# Reading a nanobody interface on a Ponticaulis thioesterase

A phenylalanine, with its broad, water-avoiding ring, sits in a helix near the start of our target, a thioesterase from Ponticaulis (the sequence may be one domain of the protein). The binder is a nanobody, a single antibody domain with three variable loops, CDR1 to CDR3.

Target sequence: MADNDILSFEMILTALREEAADCFTDPVLVTIDFSKIADVDPKGGEAKVQRLKSSRRVAFLKAELYQEDALIFSAKAVFKARAGLE

Starting nanobody: QVQLQESGGGLVQAGGSLRLSCAASGSTDGITIMGWYRQAPGKQREFVAISWDGLLIYAGSVKGRFTISRDNAKNTVYLQMNSLEPEDTAVYYCNVLRPGEVYWGQGTQVTVSA

This is the structural model for those sequences.
Amino acid sequence: MADNDILSFEMILTALREEAADCFTDPVLVTIDFSKIADVDPKGGEAKVQRLKSSRRVAFLKAELYQEDALIFSAKAVFKARAGLE
Amino acid sequence: QVQLQESGGGLVQAGGSLRLSCAASGSTDGITIMGWYRQAPGKQREFVAISWDGLLIYAGSVKGRFTISRDNAKNTVYLQMNSLEPEDTAVYYCNVLRPGEVYWGQGTQVTVSA
């Protein structure tokens, strides 16, 4: 259901942004690819984030959303520190 | 209790542009996501674009051609669709998330002819 999709987006995006903020200040999302695994209500599920590659200016992150230990939604994202060259 | 009013759909030739609008009314405080999904005949409803916490996020198939924007004073989200292709033909749905509450518009038809 599309309702489950938007809830899963919010959970995944929140977890990704929190992890990116641990990598550097003021992260800006550059790209994200979502993969829907199952059409399941994500409420009460767990988002787990893994740093695939990170530096002071760029982070490559993977988020996986689990419901009752089953993977239901995932994403890979790239964040950058906001360019402050001005 | 959020009501969504979509507008701007229609028939357009390939390469053309359309601008969709969706105005939210009612209990609009606390809205976190405003966005657009679409559903082509025989396919599942799919993500097009969302605005979340000041971030603008697009499906890969529309990136560079579509632009989402949001006017918080009017509680309105827009989708500017440029360089339209026949594959963009679908019913486009406005979507709003408040914590624990998902709202959808009735949909507006976009048809792109070759």

All structures and outcomes here come from computation, and none from experiment. Residues are numbered sequentially along each chain, not by an antibody scheme. Each candidate is made from, and compared with, the best design so far, called the template. Every change is in the binder.

## 1. Position 57

What happens when I57→L swaps one branched side chain for another in CDR2?

Prediction: Binding is essentially unchanged in silico. The model cannot place either the starting design or this candidate reliably on the target, so there are no contacts to compare. Isoleucine and leucine match in size and greasiness, which may be why the swap matters so little. The template keeps I57.

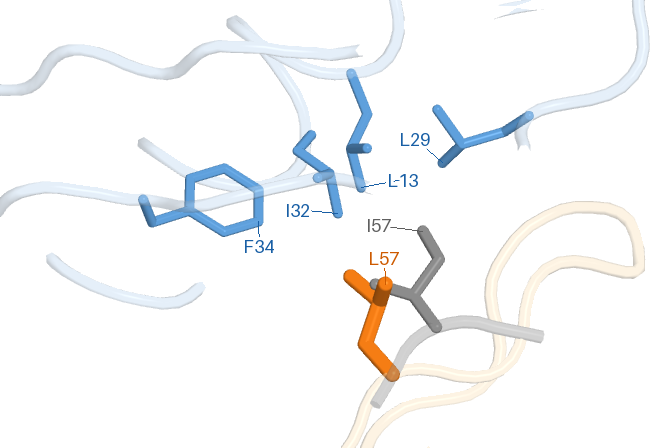
I57→L near target L13, L29, I32 and F34, with the old side chain in gray, the new one in orange and target residues in blue. These views use one predicted model apiece and draw its polar contacts as dashes; the discussion ignores those that don't recur across predictions.

## 2. Positions 33 and 102

How does the nanobody fare with I33→N in CDR1 and V102→D in CDR3?

Prediction: This candidate is a poorer predicted binder. Both changes replace a hydrophobic side chain with a polar one, which could remove useful nonpolar surface. Neither design has a dependable pose, however, and the two effects cannot be separated. Both changes are dropped.

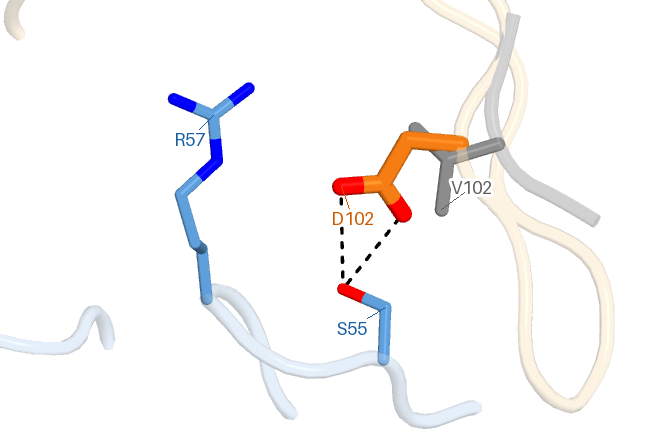
V102→D near target S55 and R57, with the old binder laid onto the new pose.

## 3. Position 55

What does an aromatic ring in CDR2, introduced by L55→Y, do to the design?

Prediction: The change is predicted to boost binding. With leucine the placement was uncertain, but now a defined pose appears. Binder Y55 hydrogen-bonds to the backbone of target P27 and rests against V28 and L29, along a strand. Tyrosine offers both a flat nonpolar face and a hydroxyl, a combination that plausibly suits a strand with greasy side chains and an available backbone. This candidate becomes the template.

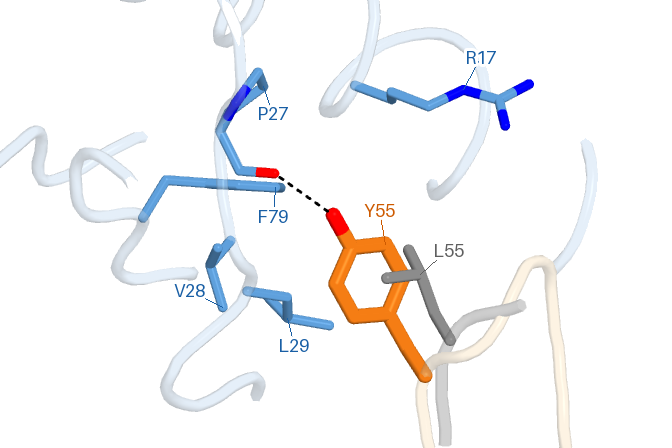
L55→Y with target R17, P27, V28, L29 and F79.

## 4. Positions 33 and 52

What follows from pairing I33→L in CDR1 with W52→F in CDR2?

Prediction: The pair outperforms the template in silico. Binder L33 lies against target E10, as isoleucine did. Binder W52 touched L13, T14 and R17 on the target helix, and the smaller F52 keeps L13 and T14. Meanwhile, binder Y55 gains target F79. A more compact ring may let the loop settle better, but either change could be responsible. Both are carried forward.

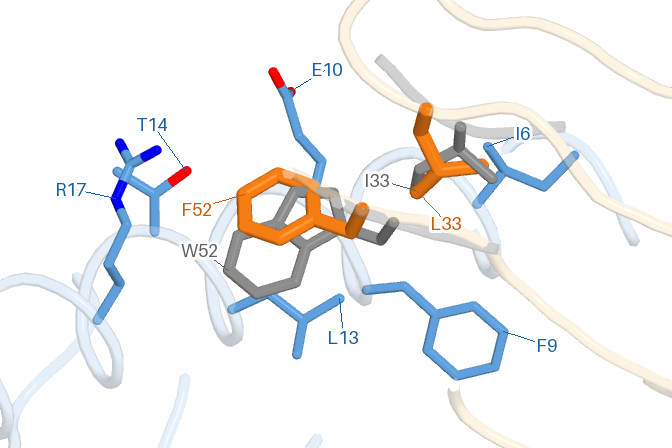
W52→F and I33→L with target I6, F9, E10, L13, T14 and R17.

## 5. Positions 33 and 55

Where do L33→M in CDR1 and Y55→P in CDR2 take the design?

Prediction: Modelled binding is far weaker, and the pose becomes unreliable. In the template, binder L33 meets target E10, while Y55 touches R17, L29 and F79 and bonds to the P27 backbone. Proline has neither the reach nor a hydrogen-bond donor, and it constrains the loop. That is a likely cause, although methionine may contribute. The template stands.

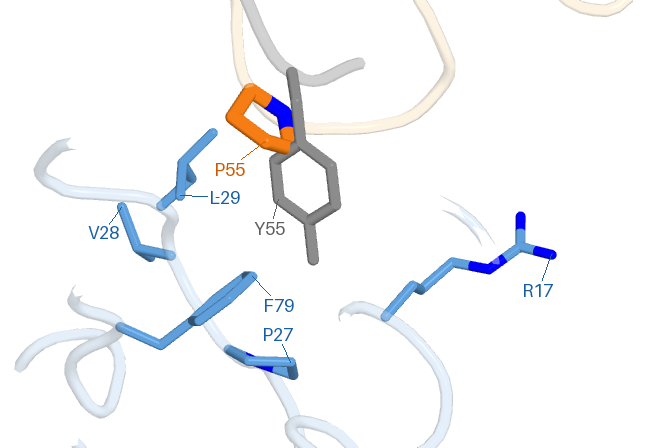
Y55→P laid onto the earlier design's pose, with target R17, P27, V28, L29 and F79.

## 6. Positions 50 and 57

Within CDR2, I50→A shrinks one side chain and I57→W enlarges another. What is the net effect?

Prediction: The candidate is less likely to bind, by the model. Binder I50 leaned on target F9, whereas alanine makes no lasting contact. W57 retains the contacts of I57 with target L13, I32 and F34 and reaches F9 as well, and binder F52 picks up R17. Perhaps tryptophan fits awkwardly, or cannot make up for the side chain lost at 50. Neither change is kept.

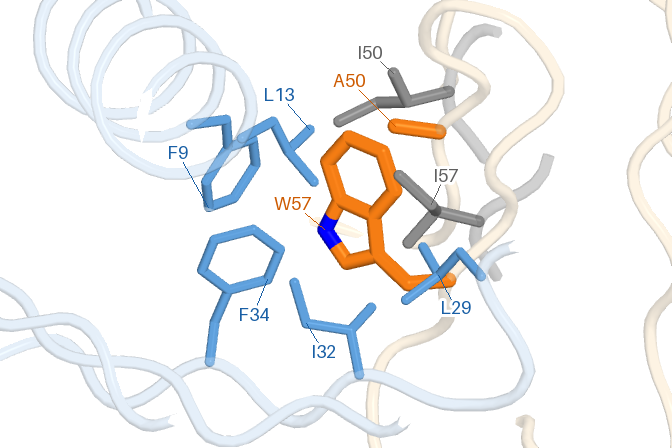
I57→W and I50→A with target F9, L13, L29, I32 and F34.

## 7. Position 52

How does the model respond to F52→L, an aliphatic side chain for an aromatic one in CDR2?

Prediction: It makes a far poorer predicted binder, with no trustworthy placement. Binder F52 covered target L13 and T14. Leucine is hydrophobic too, so greasiness alone seems insufficient. Tryptophan and phenylalanine both support a pose, which suggests that this stretch of helix favors a broad, flat ring. F52 stays.

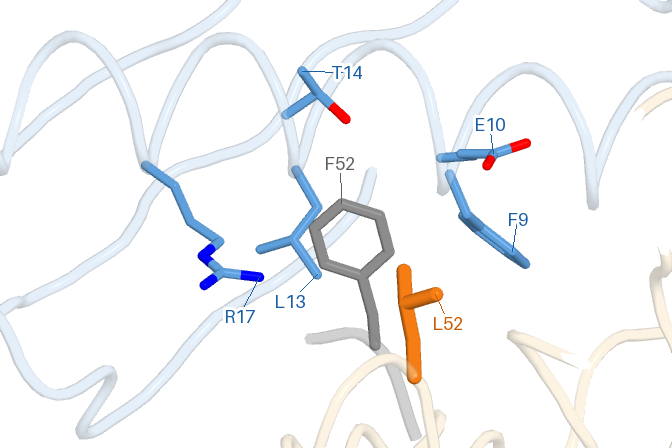
F52→L with target F9, E10, L13, T14 and R17.

## 8. Positions 33 and 55

What comes of L33→M in CDR1 when its partner in CDR2 is Y55→R?

Prediction: The pair underperforms badly in silico, and the model no longer settles on a pose. Arginine can donate hydrogen bonds, but it is a doubtful stand-in for the binder's Y55 ring against target L29 and F79, and it would bring positive charge near target R17. Because this candidate shares L33→M with candidate 5, methionine at the E10 contact could also explain both results. The template is retained.

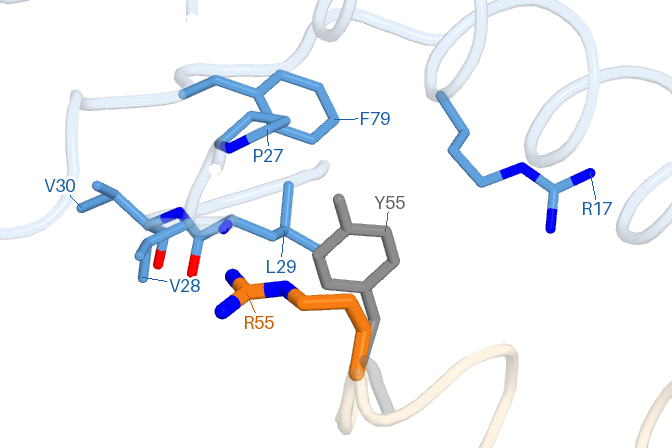
Y55→R laid onto the earlier design's pose, with target R17, P27, V28, L29, V30 and F79.

## 9. Position 95

What is the effect of N95→F at the base of CDR3?

Prediction: Computed binding is stronger. Both the old and new side chains touch target I6, but a nonpolar ring probably complements that isoleucine better than a polar amide does. Binder F52 also gains contact with target R17. The partner at 95 stays the same while the chemistry of the contact changes. F95 joins the template.

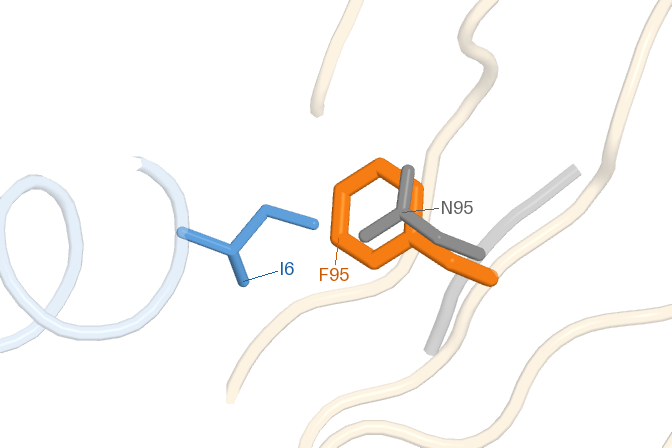
N95→F beside target I6.

## 10. Positions 52 and 57

How do F52→N and I57→K, both in CDR2, play out together?

Prediction: They are predicted to diminish binding sharply, leaving the pose uncertain. Binder F52 lay across target L13, T14 and R17, and I57 nestled among L13, L29 and I32. An amide and a charged amine would give up favorable contact with water to enter this largely greasy area. Either could account for the result, and both are discarded.

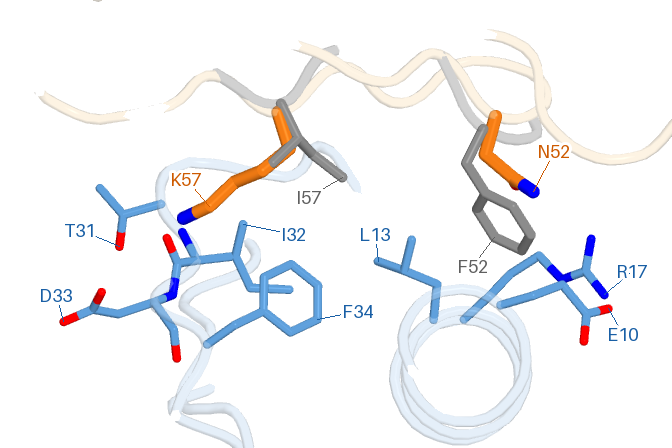
F52→N and I57→K laid onto the earlier design's pose, with target E10, L13, R17, T31, I32, D33 and F34.

## 11. Positions 50 and 99

What does the model make of I50→L in CDR2 combined with P99→Q in CDR3?

Prediction: This candidate is a better predicted binder. Binder L50 meets target F9, as isoleucine did, and neither proline nor glutamine at 99 holds a steady contact. The gains appear elsewhere: binder T32 now touches and hydrogen-bonds to target E10, and binder L97 reaches target L7. A different fit against F9 or a more flexible CDR3 might allow this, but neither change is tested alone. Both enter the template.

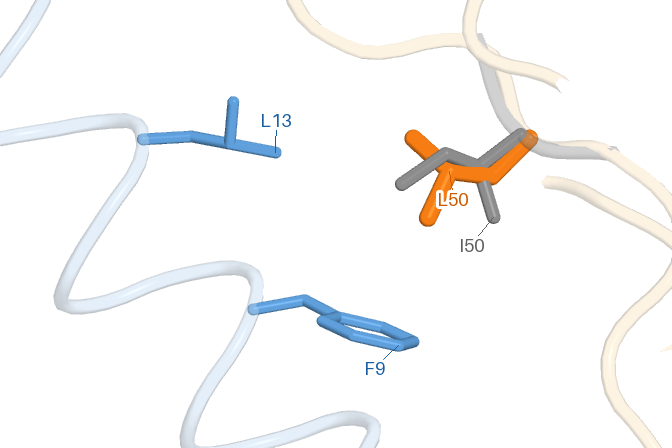
I50→L with target F9 and L13.

## 12. Position 33

What happens when L33→F puts a ring in CDR1?

Prediction: The candidate underperforms in silico. Binder L33 touched only target E10, while F33 spreads over I6, F9, E10 and L13, and binder Y55 gains R17. Yet binder T32 no longer nestles against E10, and L97 loses target L7. The bulkier ring may push its neighbors out of place, so a wider footprint need not mean a better fit. L33 stays.

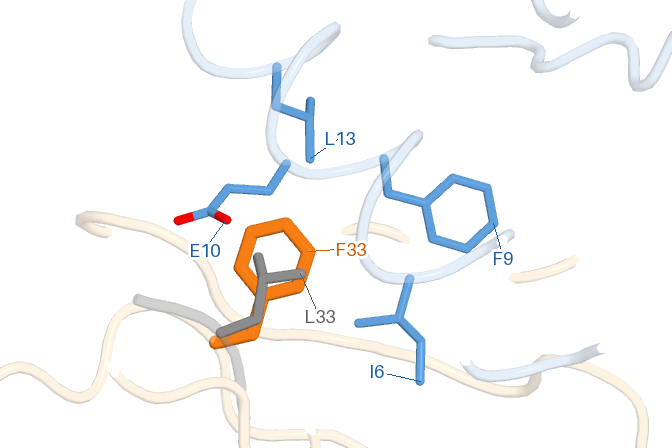
L33→F with target I6, F9, E10 and L13.

## 13. Position 101

What does shortening an acidic side chain in CDR3, through E101→D, do?

Prediction: Modelled binding stays about level. Binder E101 has no persistent partner, and D101 only grazes target K43, in a loop. Opposite charges attract, but such a marginal encounter probably adds little. The template keeps E101.

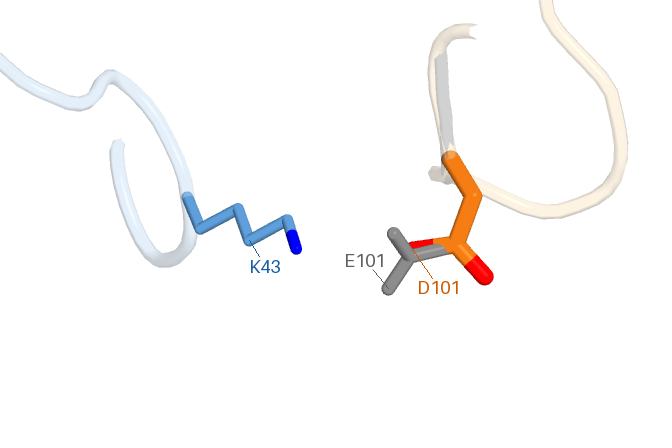
E101→D near target K43.

## 14. Position 102

How does the design respond when V102→G removes a CDR3 side chain?

Prediction: It is much less likely to bind, by the model. Binder V102 sat against target D3 and I6, and glycine maintains neither contact. Losing that nonpolar cover, perhaps along with loosening the loop, may explain the drop. Candidate 2 points the same way, though its aspartate came with another change. V102 remains.

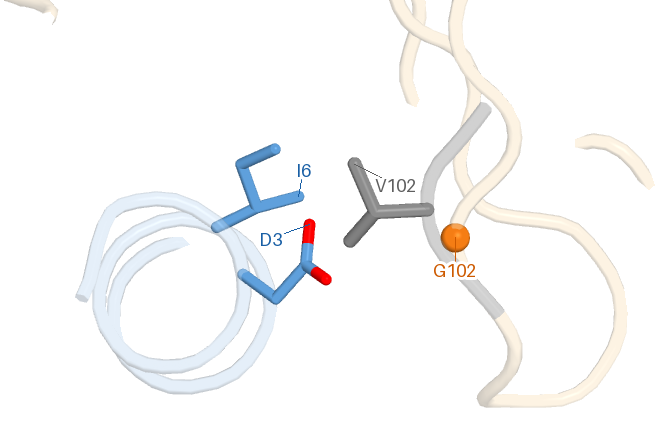
V102→G with target D3 and I6.

## 15. Position 95

What results from F95→M, a flexible chain in place of a ring in CDR3?

Prediction: Predicted binding is weaker. Binder M95 still reaches target I6, but F47, in the binder's framework, loses target F9. Phenylalanine now comes out ahead of both asparagine and methionine, so its rigid bulk may matter as well as its hydrophobicity. The template keeps F95.

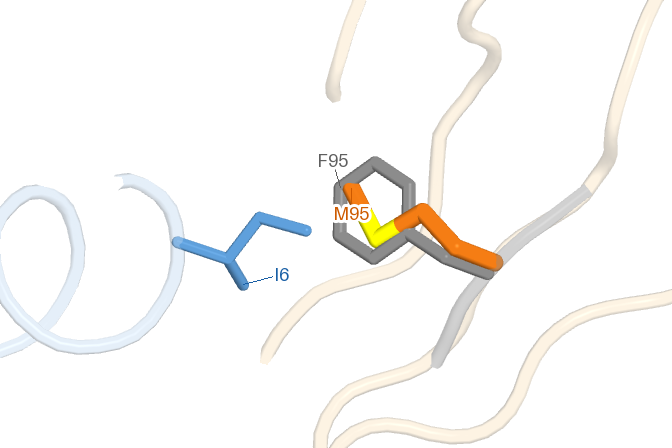
F95→M beside target I6.

## 16. Position 55

How does a small branched side chain in CDR2, from Y55→V, compare?

Prediction: The change is predicted to diminish binding. Binder V55 keeps target L29 but loses F79 and the hydrogen bond to the P27 backbone. Binder I57 gains target F34, while F52 loses R17. As with the original leucine, an aliphatic side chain seems unable to match tyrosine's reach and hydrogen bonding. Y55 stays.

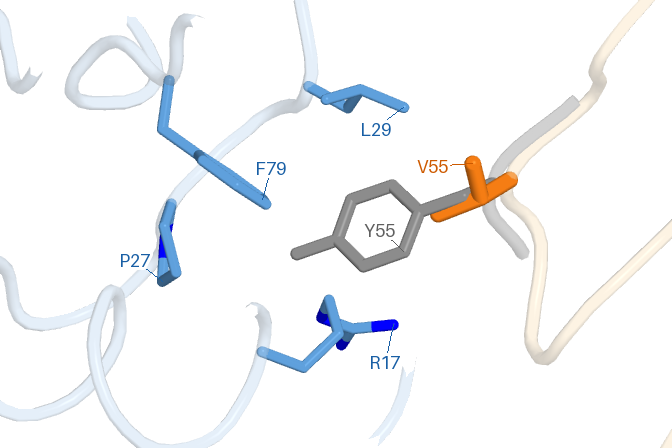
Y55→V with target R17, P27, L29 and F79.

## What the target wants

The best design is candidate 11, carrying I33→L, I50→L, W52→F, L55→Y, N95→F and P99→Q. It is a far better predicted binder than the start, and its modelled interface is confident.

Final nanobody: QVQLQESGGGLVQAGGSLRLSCAASGSTDGITLMGWYRQAPGKQREFVALSFDGYLIYAGSVKGRFTISRDNAKNTVYLQMNSLEPEDTAVYYCFVLRQGEVYWGQGTQVTVSA

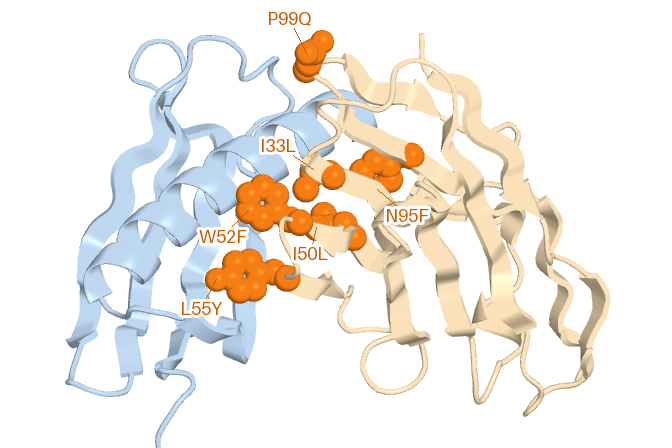
The whole final complex, with the target in pale blue, the binder in pale orange and side chains that differ from the start as orange spheres.

The predictions favor nonpolar cover along the target's first helix. Binder F95, L97 and V102 gather around target I6, helped by framework Y37 and W104. Binder F47 and L50 meet target F9, and F52 covers L13, T14 and R17. Positions 52 and 95 do best with phenylalanine, while 33, 50, 57 and 102 are served by branched aliphatic side chains.

Toward the target's strands, the model favors tyrosine at 55, touching L29 and F79 and bonding to the P27 backbone, with binder I57 bridging target L13, L29 and I32. Other polar links, never changed directly, complete the interface: hydrogen bonds from binder T32 to target E10 and binder W104 to target D3, and a salt bridge from binder D53 to target R17.

The predictions argue against giving up the rings at 52, 55 or 95, stripping the side chain from 102, or placing phenylalanine at 33. Polar or charged residues in the greasy patches also look unfavorable, though that evidence comes mostly from paired changes.